# Reshaping a minibinder against a bacterial four helix bundle protein

The target was a bacterial four helix bundle protein: MIELYRHTKAMPVDERFGLTSQMRRAAVSAASNIVEGCARESEGDYLRFLGIAFASAKELEYQISVAVRLGYFSGTAADVLSAKSNESSRVLRGLVRSLRDK

The minibinder started as: MKGISPETARLLFSLIGAFVSIAVALAAPEDEEFLKRASKLYELLELFMSSDNPEEDAPELAEEVKEMIEIFREASQ

Folding the sequences together gives this model.
């Protein structure tokens, strides 16, 4: 049982590395685009970069949900990552909509 | 970022911190260089969050944070 479990987990190693790398890139992309927006003087450019950050945040949220369903995280880690990604994505969306509707 | 409120500026930088924290949580525990760079980024974010004038500091501090994030992105590869 334990050896089969380890072999099963080892078989998707490339997929785990790929998905984890994609999640880290999406998280960094969200942060990077918020930072880029903060550097802009034009409200149009500012909102455009925040929109890109939101798209990255949604991608991250989806990828975390996939990793959770595949069992890549403990139950506690899965709950924390899911909650944090959902909350951050919702706050960012609300901010973008609020700034756009001014 | 002219015309944004101090509260909006702080919110934007708190979101930066939240997304970086997710990336850190996804890092391997033995990746000491990655974690070291994340720690430096947290120091920059703490400096911003403690600023009396975040709306005036945001453009310049954002550029410093951006440079650190690019180094961080390279380490995450």
């Amino acid at each position: 049982m334990i050896e089969l479990y380890r072999h099963t987990k080892a078989m998707p190693v490339d997929e785990r590395f790929g998905l984890t790398s994609q999640m880290r890139r999406a998280a960094v992309s969200a942060a990077s685009n918020i930072v880029e927006g903060c550097a802009r003087e034009s409200e149009g450019d500012y909102l455009r970069f925040l929109g890109i950050a939101f798209a990255s945040a949604k991608e991250l949220e989806y990828q975390i949900s996939v990793a959770v369903r595949l069992g890549y995280f403990s139950g506690t880690a899965a709950d924390v990552l899911s909650a944090k990604s959902n909350e951050s994505s919702r706050v960012l969306r609300g901010l973008v909509r609020s700034l756009r509707d001014k | 970022m002219k015309g944004i409120s101090p509260e909006t500026a702080r919110l934007l930088f708190s979101l930066i911190g939240a997304f970086v924290s997710i990336a850190v949580a996804l890092a391997a525990p033995e990746d000491e260089e990655f974690l070291k760079r994340a720690s430096k980024l947290y120091e920059l974010l703490e400096l911003f969050m403690s600023s009396d004038n975040p709306e005036e500091d945001a453009p310049e501090l954002a550029e410093e944070v951006k440079e650190m994030i690019e180094i961080f992105r390279e380490a995450s590869q």

All structures and binding effects here were computed rather than measured, so however plausible, they remain predictions.

## Helix 1 and its surroundings

The first round combined the binder replacements F19S and K66A. F19, on helix 1, filled a pocket formed by target A30, A31, I34, A57, L60, S88 and L92. K66, on helix 3, touched target V35 and formed a salt bridge with E36. Computed binding went down, so the starting design remained the template, the best design so far. Serine only grazed the pocket and alanine lost the salt bridge, and either could have been costly.

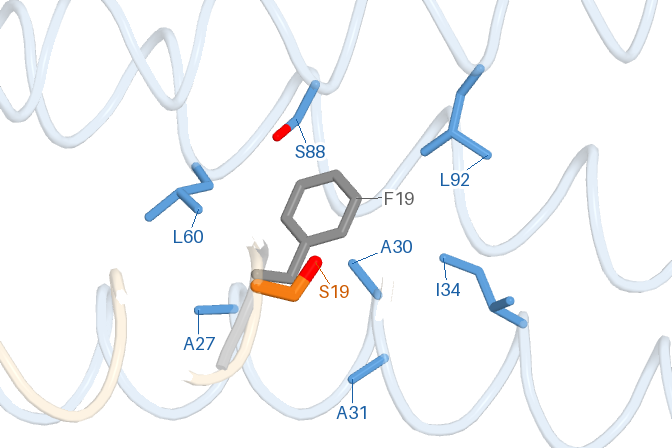
F19S near target I34, L60 and L92, with the old side chain gray, the new one orange and target residues blue. Each close-up shows one of several predicted models, with close polar atoms joined by dashes; the discussion ignores those that don't recur across predictions.

Round 2 paired A9L, at a position without steady contact, with L11I, where leucine rested on target V91 and L95. The variant scored above the template and took its place. L9 still had no partner and I11 touched only lightly, while binder L15 gained target I34. These contacts did not clearly explain the gain.

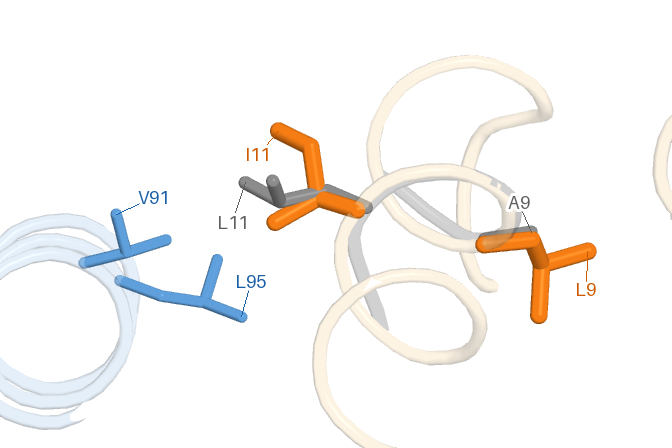
L11I and A9L, with target V91 and L95.

In round 3, A28Y enlarged a loop alanine that brushed target R24. Computed binding held level, and the template stayed. The tyrosine lay against target F17, a contact that apparently added little.

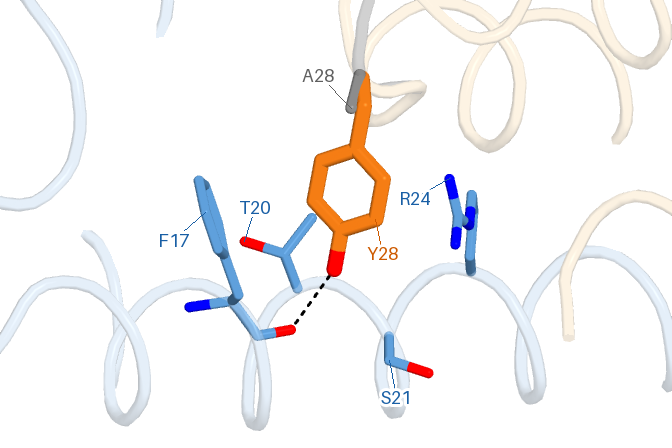
A28Y beside target F17, T20 and R24.

Round 4 brought M1R and L15P. M1 had no steady partner, whereas L15 sat against target I34, S88, V91 and L92. Computed binding went down sharply. P15 kept only S88 and V91. Proline lacks the backbone NH that a helix uses for hydrogen bonding, making it the likelier cause.

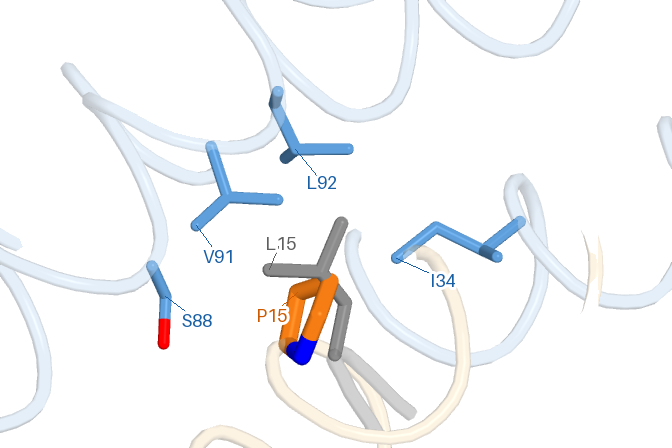
L15P facing target I34, S88, V91 and L92.

Round 5 joined L15P to T8A, I11V and F34I. Near the well-packed L15, T8 grazed target Y46 and L95, and I11 grazed V91 and L95; F34, on helix 2, had no lasting contact. This design scored far below the template and could not be placed reliably on the target. Suspicion again fell on the proline, although it was never tested alone.

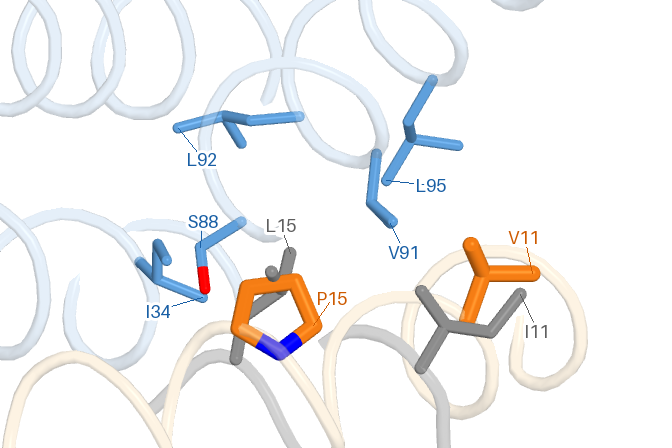
L15P and I11V, with target I34, V91, L92 and L95.

## The central pocket and helix 3

Round 6 introduced F19Y, A25E, E30P and L35E. F19 occupied the pocket and A25 just reached target L81, while loop residue E30 and helix 2 residue L35 had no steady partners. Computed binding went up, and all four replacements entered the template. Y19 kept the ring packing and added a hydrogen bond to the backbone of target S89. E25 lay against target L81 and formed a salt bridge with K84, which also gained a hydrogen bond from binder S21. Adding polar contacts around an intact hydrophobic core may have helped, though no single replacement could be credited.

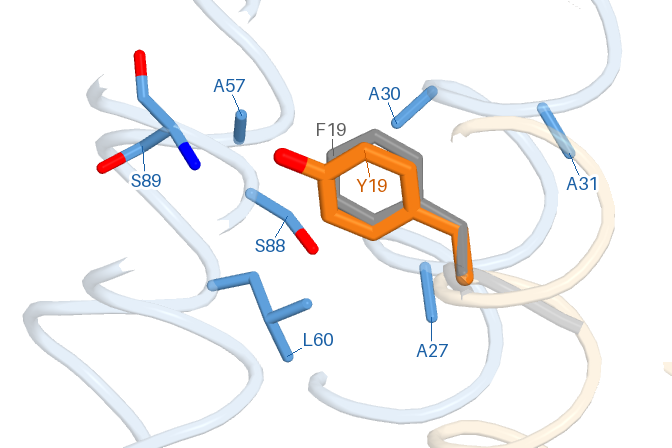
F19Y among target A30, A57, L60, S88 and S89.

Next, round 7 tried F13M and S76V. F13 touched target C38, and S76, at the end of helix 3, skimmed target S21, R24, R25 and V28. The pair scored below the template. Neither new residue held a contact, and binder K66 and I69 also lost interactions, suggesting that helix 3 had shifted.

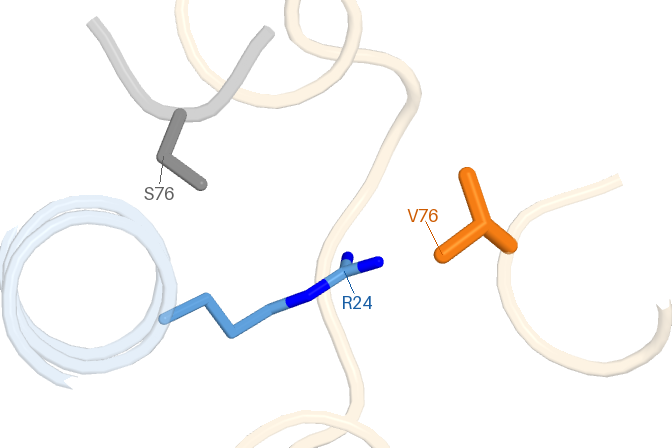
S76V near target R24, with the old binder laid onto the new pose.

Round 8 made only K66R, replacing the lysine that met target V35 and E36. Computed binding went down. Arginine held neither partner, and binder I69 also lost V35. The charge was unchanged, so the broader arginine tip may have fitted poorly.

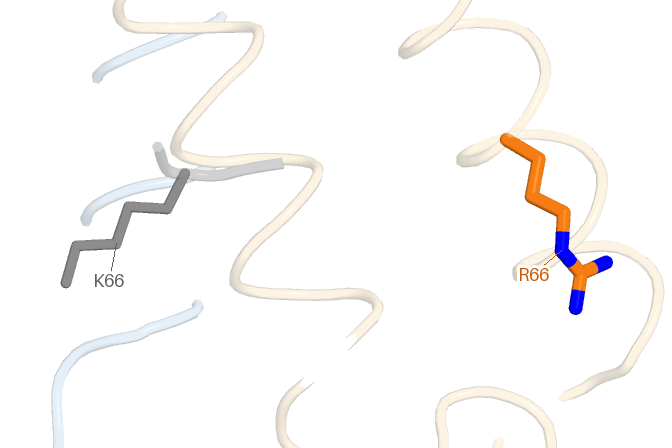
K66R, with the old binder superimposed on the new pose.

Y19E, F72I, R73S and S76N made up round 9. Y19 filled the pocket, F72 and R73 leaned on target V28, R73 also hydrogen-bonded to S32, and S76 lay loosely by target R24 and R25. The result scored below the template. E19 hydrogen-bonded to target S88 but lost I34, A57 and L60. I72 touched target R24 and V28, N76 made only glancing contact, and S73 let go. A charge in the largely nonpolar pocket probably contributed to the drop.

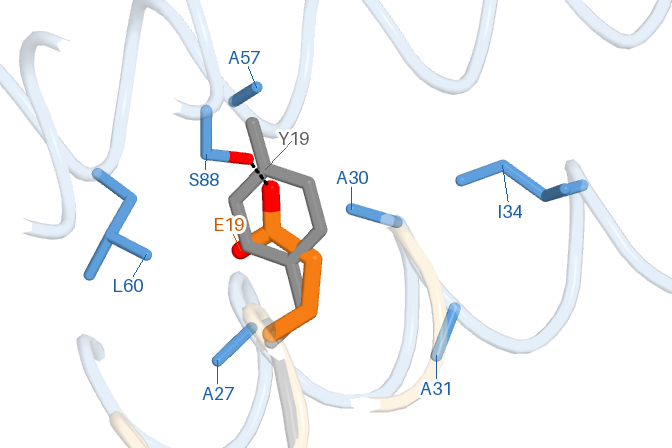
Y19E among target A30, A31, L60 and S88.

Round 10 combined I4V and A23D. Loop residue I4 rested on target Y46, while A23 on helix 1 lightly met R24, A27 and V28. Computed binding went far down, and no dependable bound arrangement emerged. Aspartate may have been too large and polar beside A27 and V28, though I4V could have contributed.

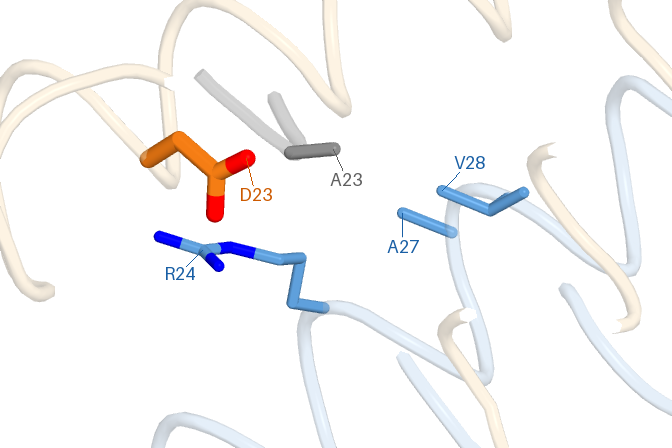
A23D by target R24, A27 and V28, with the variant laid onto the earlier pose.

Round 11 changed helix 1 with I11T, A18Y, Y19R and E25I. I11 touched target L95, A18 grazed K84 and S88, Y19 held the pocket, and E25 met L81 and K84. The variant scored far below the template, with its placement uncertain. Burying arginine, crowding position 18 and removing a salt bridge were all plausible causes.

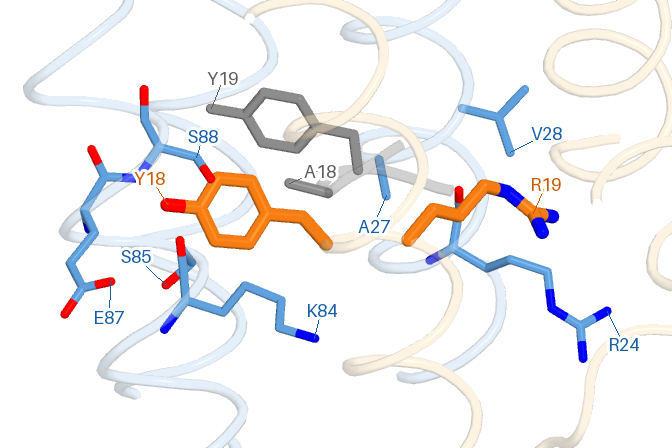
Y19R and A18Y near target A27, K84 and S88, with the variant overlaid on the earlier pose.

## The edges of the interface

In round 12, A28P altered a loop residue that grazed target F17, and S76D replaced the serine lying loosely by target R24 and R25. Computed binding went up, and both were carried forward. D76 formed a salt bridge with R24 and lay against R25, while P28 only brushed target T8. An acid beside two arginines offered a likely explanation, though proline may also have stiffened the loop. The gain came despite losing the salt bridge from binder K66 to target E36.

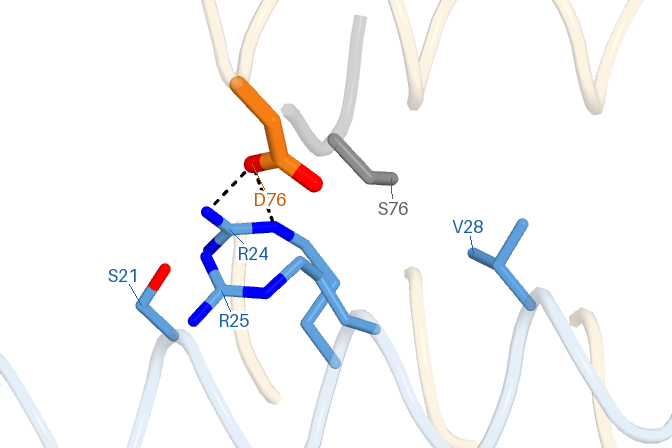
S76D beside target S21, R24, R25 and V28.

Round 13 tested M1S and A18T. M1 met target C38 through packing and a backbone hydrogen bond, and A18 touched K84. The design scored about level with the template and was not kept. S1 released C38, T18 retained K84, and binder Y19 moved its hydrogen bond to target S88. The terminal contact therefore seemed dispensable.

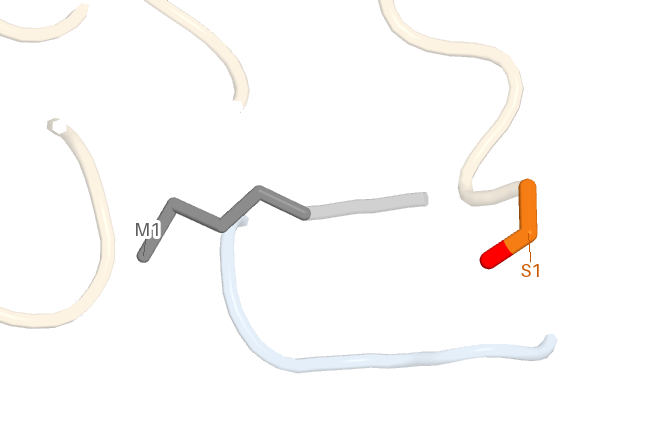
M1S, with the old binder laid onto the new pose.

A75F, alone in round 14, replaced a helix 3 alanine with no steady target contact. It scored above the template and was adopted. The phenylalanine found no partner either, so the contacts left the gain unexplained.

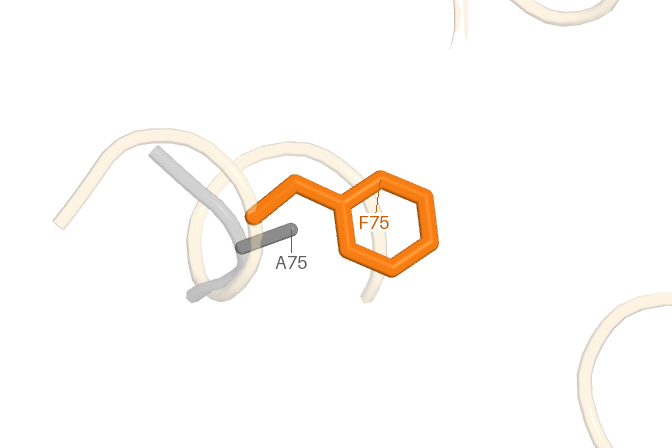
A75F on the binder.

## The pocket and the neighboring arginines

Round 15 paired I22M with P29E. I22 on helix 1 nestled among target A27, L60, L81, K84 and S85, while loop residue P29 had no stable contact. Computed binding went down steeply. M22 lost A27 and L81, and E29 merely grazed target Y5. Branched isoleucine may have fitted better than flexible methionine, or removing proline may have loosened the loop.

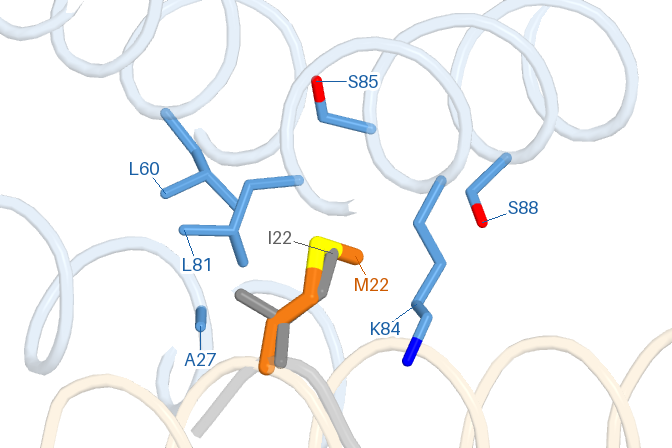
I22M among target A27, L60, L81, K84 and S85.

Round 16 introduced F72W and D76W. F72 lay on target R24 and V28, while D76 paired with R24 and touched R25. This variant scored far below the template. W72 kept only V28, and W76 rested on R24 without a salt bridge. The extra bulk was apparently a poor substitute for matching charge and shape.

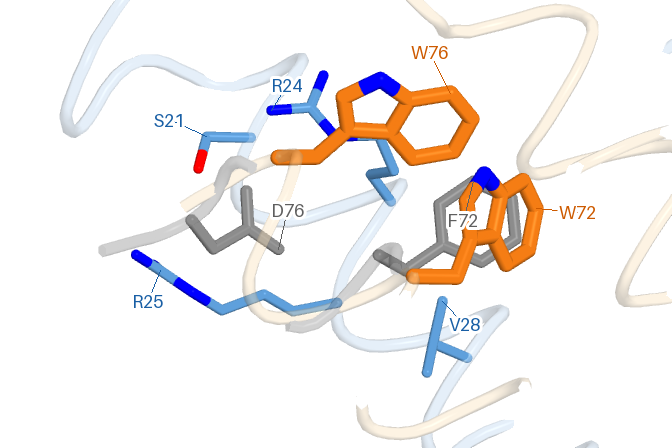
D76W and F72W, with target R24, R25 and V28.

In round 17, Y19E replaced the pocket tyrosine and A23E the alanine skimming target R24, A27 and V28. Computed binding went far down, leaving no trustworthy model of the complex. Y19E had accompanied a smaller drop in round 9, which hinted that an acid at position 23 added harm, although the designs differed elsewhere too.

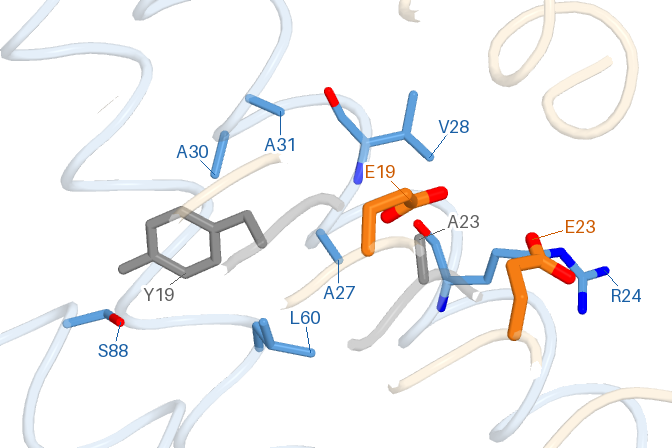
Y19E and A23E near target R24, A27 and L60, with the variant placed on the earlier pose.

Round 18 made I4L, A18V, Y19F and F72L. I4 touched target C38 and Y46, A18 met K84, Y19 filled the pocket, and F72 covered R24 and V28. Computed binding was essentially unchanged, and the template stayed. L4 and V18 kept their partners, L72 lost R24, and F19 traded the hydrogen bond to target S89 for contact with L92. The ring at position 19 thus seemed more important than its hydroxyl.

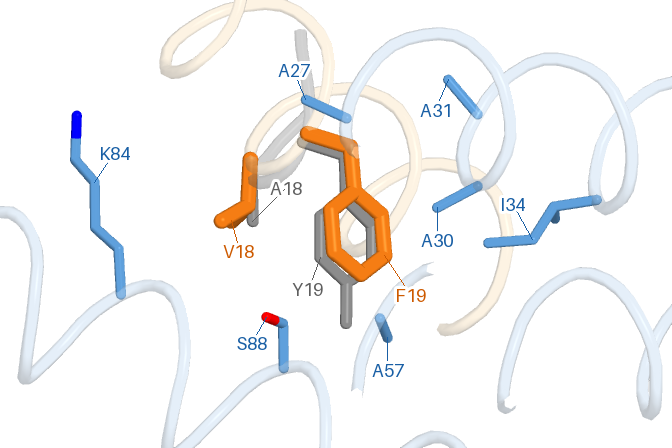
Y19F and A18V, with target A30, I34, K84 and S88.

Round 19 combined L15I, I16P, A18L and Y19H. L15 lay on target I34, S88, V91 and L92, I16 on I34 and V35, and A18 on K84, with Y19 in the pocket. The design scored far below the template. I15 lost S88, P16 exchanged V35 for A31, and L18 added E87 and S88. H19 hydrogen-bonded to target S88 and the A27 backbone but lost A31, I34 and L60. A mid-helix proline and a less completely filled pocket probably outweighed the new contacts.

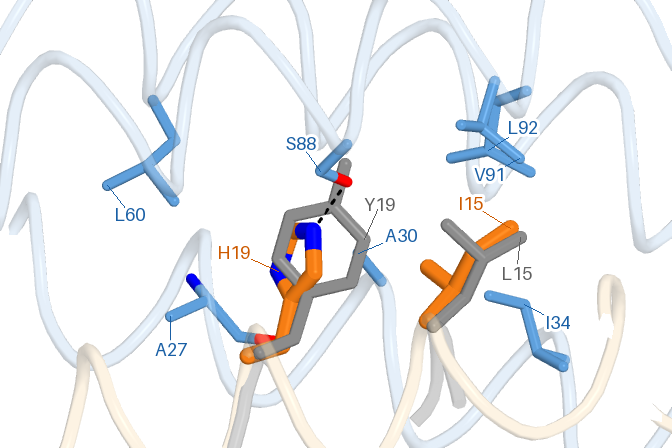
Y19H and L15I among target A27, I34, S88 and V91.

## The whole interface

The best design came from round 14 and scored far above the start in predicted binding. It carried A9L, L11I, F19Y, A25E, A28P, E30P, L35E, A75F and S76D.

Its sequence was: MKGISPETLRILFSLIGAYVSIAVELAPPPDEEFEKRASKLYELLELFMSSDNPEEDAPELAEEVKEMIEIFREFDQ

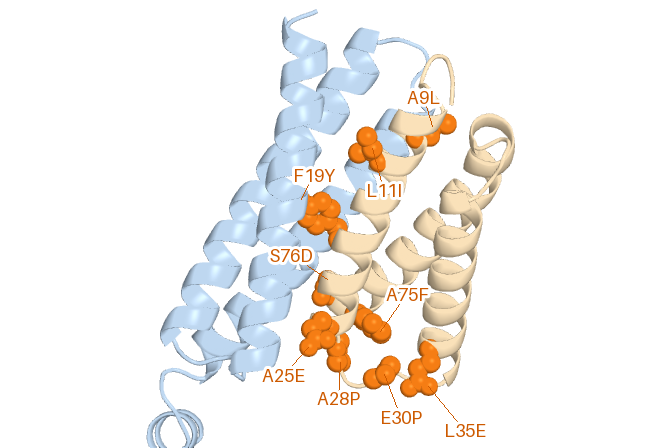
The final complex, with the target pale blue, the binder pale orange and side chains that differ from the start as orange spheres.

The predictions favored a hydrophobic face on binder helix 1, built from L12, L15, I16, I22 and L26, with tyrosine or phenylalanine at position 19 filling the pocket by target I34, A57 and L60. Around that core, they favored binder S21 and E25 near target K84 and L81. On helix 3, the preferred design laid V65, K66, I69 and F72 along target V35, S32 and V28, and set an aspartate at position 76 against R24 and R25.

The predictions disfavored arginine at binder position 66. They also went against designs with proline at 15 or 16, a small or charged residue at 19, methionine at 22, an acid at 23, or tryptophans at 72 and 76, although each of these was tested only alongside other replacements.